Target, mitochondrial thioredoxin-dependent peroxide reductase: NGEFKEMSLADSRGKYLVLFFYPLDFTFVCPTEIIAFSDKANEFHDVNCDVVGVSVDSHFTHLAWINTPRKTGGLGHIHIPLLSDLNKQISKDYGVLLEGPGIALRGLFIIDPSGVVKHMSINDLPVGRCVEETLRLVKAFQFVETHGEVCPASWTPESPTIKPTPAGSKEYFEKVN

Starting minibinder: ELIVANLASKDEGDIYIIKKEGDFFKVYFVKKKEEIILTKEEFRKFVDEQLEKGNINFSALYFIFGLR

Modelled complex:
């Protein structure tokens, strides 16, 4: 809604943003996701996209997790910032807070430079998200903006696109069918 | 407020904890055990200097802290 657009994107410097919530530090699925996003941080930056992870933990917990080796369940060195949502207001505003447990679901939001949410997904706690799919979506939205053509199902940067007119679209359908 | 932990790329591996307190920004250098307190304009300059050094993840601080 309009409220969390204003709160989260007050100073978007013309960049896309991937904002992903995770339940808690020092758990099992969460570090795999954060490490995966961190390992691809340069690829996101190459397409003008920032990546930020959010949990309800304090900055002290985030620091301790970063200082813990990956072999023992820590994050180790990471290339993305971790935002502390200790008062849970951000998680609540994005609609991912589980009020009873007081933790965030695995919500992921792709936000364009104008502050418009282009994609949101929410996974239940036991299943981590796919970094490659997130990057694919960012590229797809950017491609549409640049070329004025739309991306069909399962599009990758190497795939054809569709001219969004009745006459122009026939080129695509004849090619793939 | 918002806490950001980050490490410098390959030149200097420090972890930064950044807090906004009122109109000021506190940047704590975890490994150096030093803290600086910056106005908004000084903080924006600090972030820009980090970006020029190749610490590209600092770009997200514009979103996190609403810099222009």
């Amino acid at each position: 809604n309009g409220e969390f657009k204003e709160m989260s994107l007050a100073d978007s410097r013309g960049k896309y943003l991937v904002l992903f919530f995770y339940p808690l530090d020092f758990t099992f699925v969460c570090p795999t996701e954060i490490i995966a996003f961190s390992d691809k941080a340069n690829e996101f930056h190459d397409v003008n996209c920032d990546v930020v992870g959010v949990s309800v933990d304090s900055h002290f917990t985030h620091l301790a997790w970063i200082n813990t080796p990956r072999k023992t369940g820590g994050l180790g060195h990471i290339h993305i910032p971790l935002l502390s949502d200790l008062n849970k207001q951000i998680s609540k505003d994005y609609g991912v807070l589980l009020e009873g447990p007081g933790i965030a679901l695995r919500g992921l939001f792709i936000i364009d430079p104008s502050g418009v949410v282009k994609h949101m997904s929410i996974n239940d706690l036991p299943v981590g998200r796919c970094v490659e799919e997130t990057l694919r979506l960012v590229k797809a939205f950017q491609f549409v903006e640049t070329h004025g053509e739309v991306c069909p199902a399962s599009w990758t940067p190497e795939s054809p696109t569709i001219k969004p007119t009745p006459a122009g679209s026939k080129e695509y359908f004849e090619k793939v069918n | 407020e918002l806490i950001v932990a980050n490490l410098a790329s390959k030149d200097e591996g420090d972890i930064y904890i950044i807090k906004k307190e009122g109109d000021f920004f506190k940047v704590y250098f975890v490994k150096k055990k030093e803290e600086i307190i910056l106005t908004k304009e000084e903080f924006r300059k600090f972030v820009d200097e980090q970006l020029e050094k190749g610490n590209i993840n600092f770009s997200a601080l514009y979103f996190i802290f609403g810099l222009r």

All structures and binding effects described here were computed by a predictive model, and none was measured in the laboratory.

## Round 1

Y62N left predicted binding essentially unchanged. In the binder's second helix, Y62 had rested against target R13, whereas the smaller asparagine only grazed target A10. Binder I64 also lost contact with target P81. The aromatic ring appeared to contribute little, and the starting design remained the template, the design on which the next change was built.

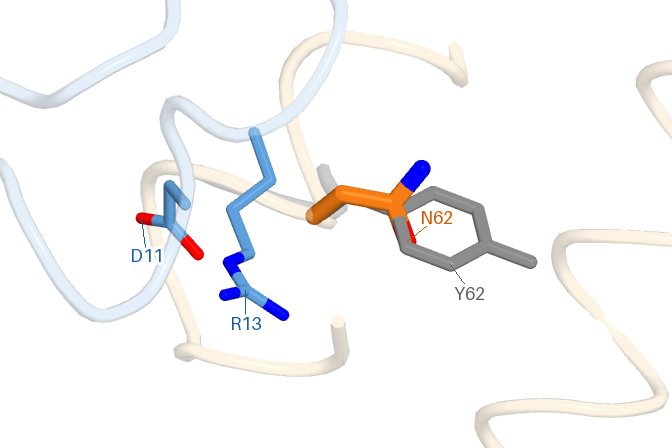
Y62N near target D11 and R13, with the old side chain in gray, the new one in orange and target residues in blue. Only one of the repeated predictions is pictured each time, with dashes for its possible hydrogen bonds; only those that persist from model to model count as bonds in the text.

## Round 2

L7Q/S9E was predicted to boost binding greatly. Neither L7, in the binder's first strand, nor S9, in the following loop, had made a steady contact. Q7 hydrogen-bonded to target H77 and the backbone of I78, and E9 to target H79, each also lying against its histidine.

The strand gained backbone hydrogen bonds as well, pairing binder I3 with target S84 and binder A5 with target L82, while binder N6 met target P81. The new polar contacts may have anchored this pairing, though their separate contributions were unresolved. Both changes entered the template.

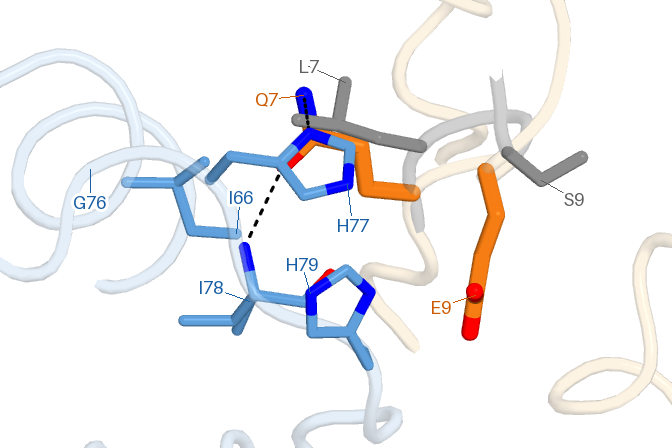
L7Q/S9E with target I66, G76, H77, I78 and H79.

## Round 3

N57Q came out behind in the prediction. Both amides sat against target H79 from the binder's second helix, so the contacts did not explain the decline. N57 was retained.

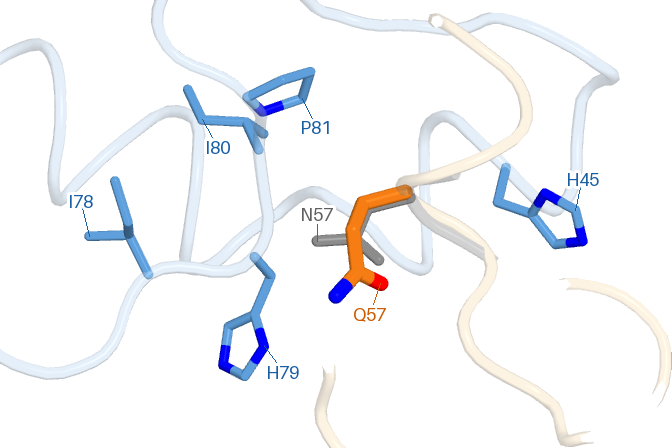
N57Q with target H45 and I78 through P81.

## Round 4

Q7L, which restored the original leucine, was strongly disfavored by the calculation. Leucine leaned on target P81 but could not form glutamine's hydrogen bonds to H77 and I78. Binder E9 and N6 also lost their contacts, and new hydrogen bonds from the second helix to target H45 and D50 did not compensate. This reversal indicated that the earlier gain required Q7, which was kept.

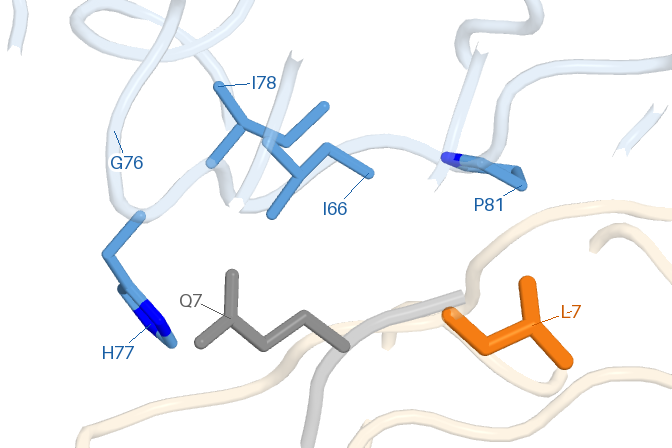
Q7L with target I66, G76, H77, I78 and P81.

## Round 5

With E9D/I64Y, predicted binding was sharply reduced. In the template, E9 bonded to target H79, and I64, in the second helix, lay against target V52 and P81. The variant could not be placed reliably on the target, so its contacts were unknown. Aspartate may have been too short or tyrosine too bulky, and neither was adopted.

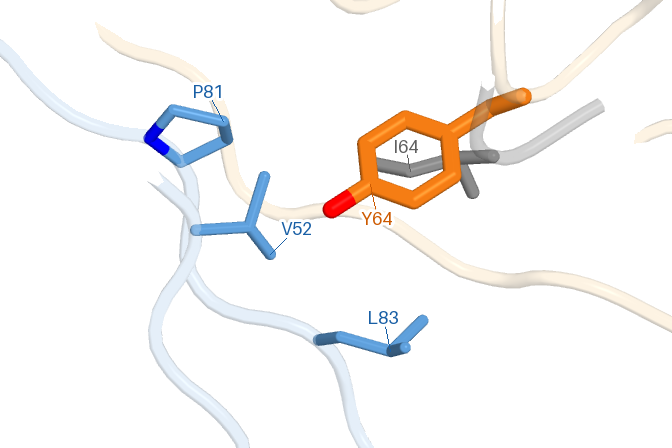
I64Y with target V52, P81 and L83.

## Round 6

N57G was predicted to diminish binding substantially. Glycine only brushed target H79 and P81, although neighboring binder I56 gained contact with target A41 and N42. Removing the side chain probably cost the support against H79, and glycine's flexibility may have loosened the helix. The template was unchanged.

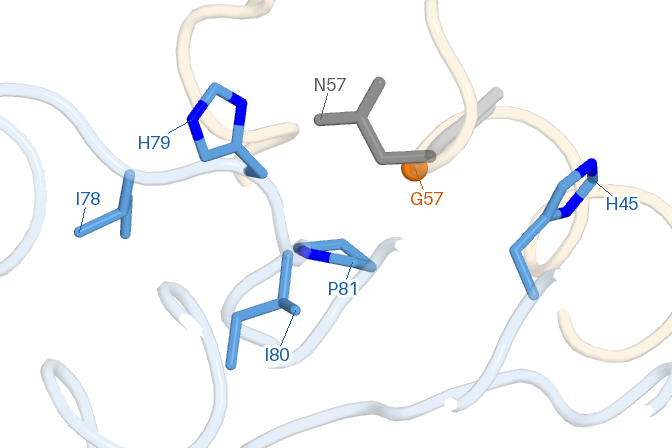
N57G with target H45 and I78 through P81.

## Round 7

E9H/I64A came out far behind in the prediction. H9 preserved the hydrogen bond and packing with target H79 and added a bond from its backbone to target H77. A64, however, made no steady contact, and the binder shifted position. Lost hydrophobic contact at position 64 was a plausible cause, but the pairing prevented firm attribution. Both changes were dropped.

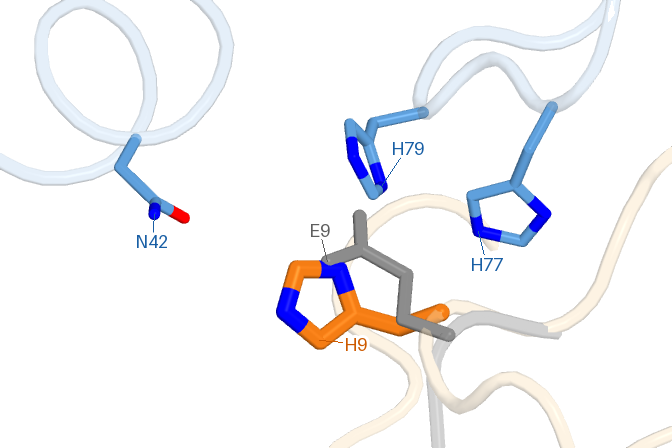
E9H with target N42, H77 and H79.

## Round 8

Predicted binding was improved by F63R. The phenylalanine, in the second helix, had lain against target L17. Arginine kept that contact, added one with target D11 and hydrogen-bonded to the backbone of target L9, K15 and D112. Its long aliphatic stem probably stood in for the ring, while its guanidinium group reached backbone carbonyls that phenylalanine could not bond to. F63R joined the template.

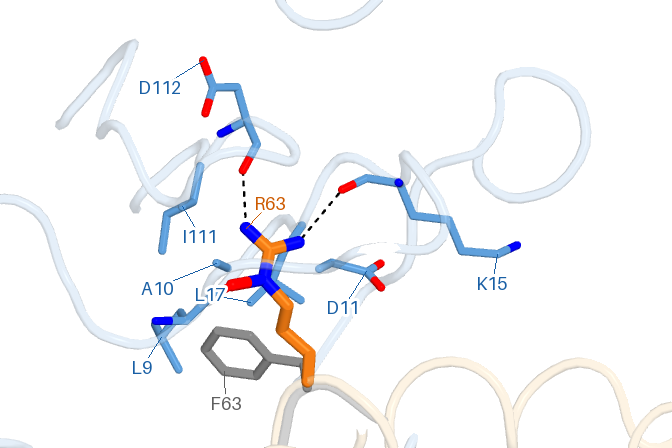
F63R with target L9, A10, D11, K15, L17, I111 and D112.

## Round 9

The calculation strongly disfavored E1G/A5F. E1, at the start of the first strand, had only skimmed target S84 and N87, and glycine made no steady contact. F5 kept alanine's backbone pairing with target L82 and pressed against target H62, L63 and I66.

Meanwhile, hydrogen bonds from binder Q7 to the target I78 backbone and from binder N57 to the target H79 backbone disappeared, as did contact between binder I15 and target I66. The ring may have wedged the surfaces apart, although a role for E1G was not excluded. Neither change was kept.

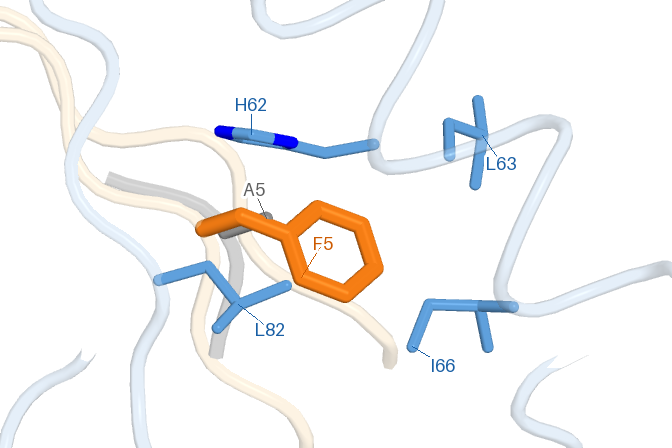
A5F with target H62, L63, I66 and L82.

## Round 10

E9K/I64A greatly reduced predicted binding. Lysine gave up glutamate's bond to target H79 and only grazed H77, while alanine lost isoleucine's contact with target V52. Binder N57 also lost its bond to the H79 backbone. The charge reversal, the smaller side chain or both could have been responsible, and the template retained E9 and I64.

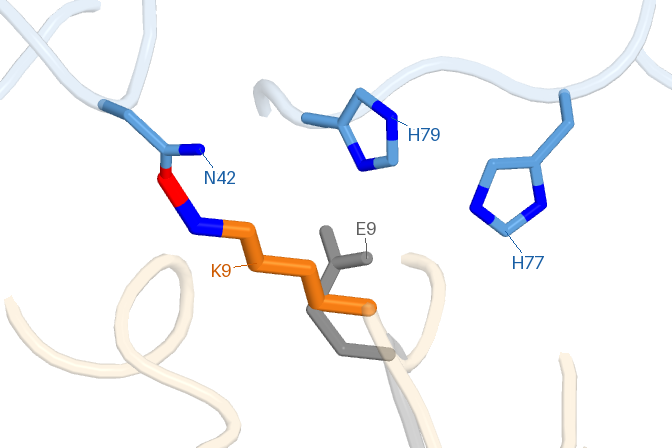
E9K with target N42, H77 and H79.

## Round 11

A60I was predicted to diminish binding markedly. In the second helix, alanine had fitted against target D50 and P81. Isoleucine touched target D50 and L17 instead, and binder I64 lost contact with target V52. The branched side chain probably held the helix away from the surface, so A60 stayed.

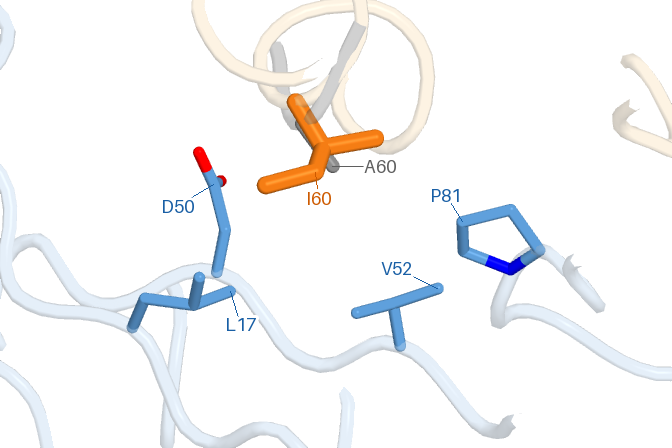
A60I with target L17, D50, V52 and P81.

## Round 12

S59A fell well behind the template in the prediction. This second-helix serine had rested on target K15 and hydrogen-bonded to target D50, whereas alanine scarcely reached either. Because the two residues differ only by a hydroxyl, the bond to the carboxylate appeared important. S59 was kept.

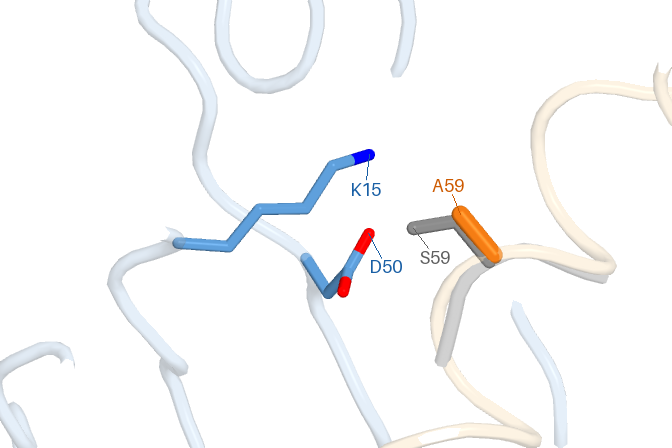
S59A with target K15 and D50.

## Round 13

Predicted binding was much reduced by Q7N. Asparagine preserved the hydrogen bond and packing with target H77 but missed the backbone of I78. Together with Q7L, this suggested that the position needed both an amide and glutamine's extra methylene of reach. Q7 remained.

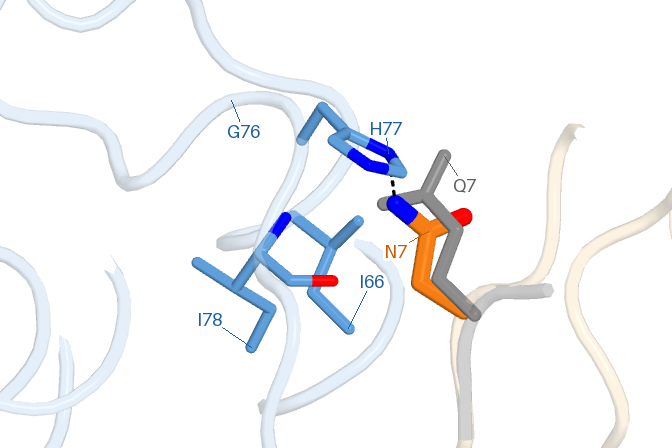
Q7N with target I66, G76, H77 and I78.

## Round 14

I56M was disfavored by the calculation. Both residues lay against target H45 from the second helix, so the direct contact offered no explanation. Elsewhere, binder N57 lost its bond to the target H79 backbone and binder Y62 left target R13, suggesting that the more flexible methionine seated the helix differently. I56 was retained.

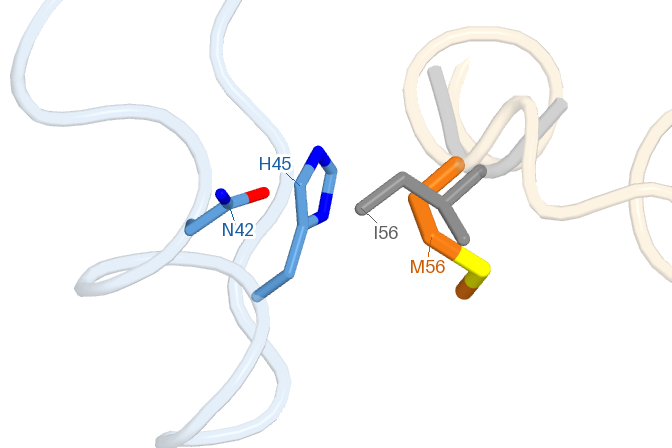
I56M with target N42 and H45.

## Round 15

For S59M, the calculation gave a large reduction in binding. Methionine maintained contact with target K15 and D50 but lacked serine's hydrogen bond to D50, and binder N57 lost its bond to the target H79 backbone. Since both smaller and larger nonpolar replacements fared poorly, the missing hydroxyl was the likeliest common cause. The change was discarded.

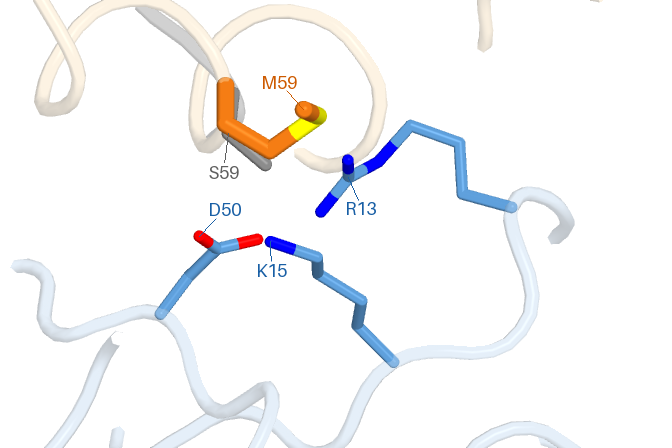
S59M with target R13, K15 and D50.

## Final design and target preferences

The best design was the template from round 8, carrying L7Q/S9E/F63R. It came out far ahead of the start in the prediction, and its interface was modelled with confidence.

Final sequence: ELIVANQAEKDEGDIYIIKKEGDFFKVYFVKKKEEIILTKEEFRKFVDEQLEKGNINFSALYRIFGLR

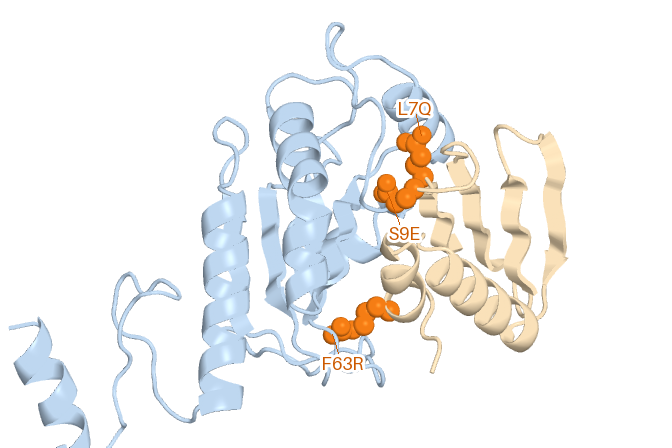
The final complex, with the target in pale blue, the binder in pale orange and side chains that differ from the start as orange spheres.

The predictions favored a binder whose first strand paired with target L82 and S84, with glutamine at position 7 bridging target H77 and the I78 backbone. Glutamate at 9 bonded to target H79, and alanine at 5 appeared to leave room for close approach, although neither position was changed alone. Binder I15, I17 and V30 provided nonpolar contact with the target helix bearing H59, L63 and I66.

Along the second helix, the predictions favored isoleucine at 56 against target H45, asparagine at 57 against H79, a serine hydroxyl at 59 for D50, a small residue at 60 beside P81, and arginine at 63 to reach the target backbone. Isoleucine at 64 covered target V52, though it was replaced only in paired changes, and position 62 tolerated asparagine. The calculations argued against shortening Q7, making positions 7 or 59 nonpolar, lengthening or removing the side chain at 57, and adding bulk at 60 and possibly 5.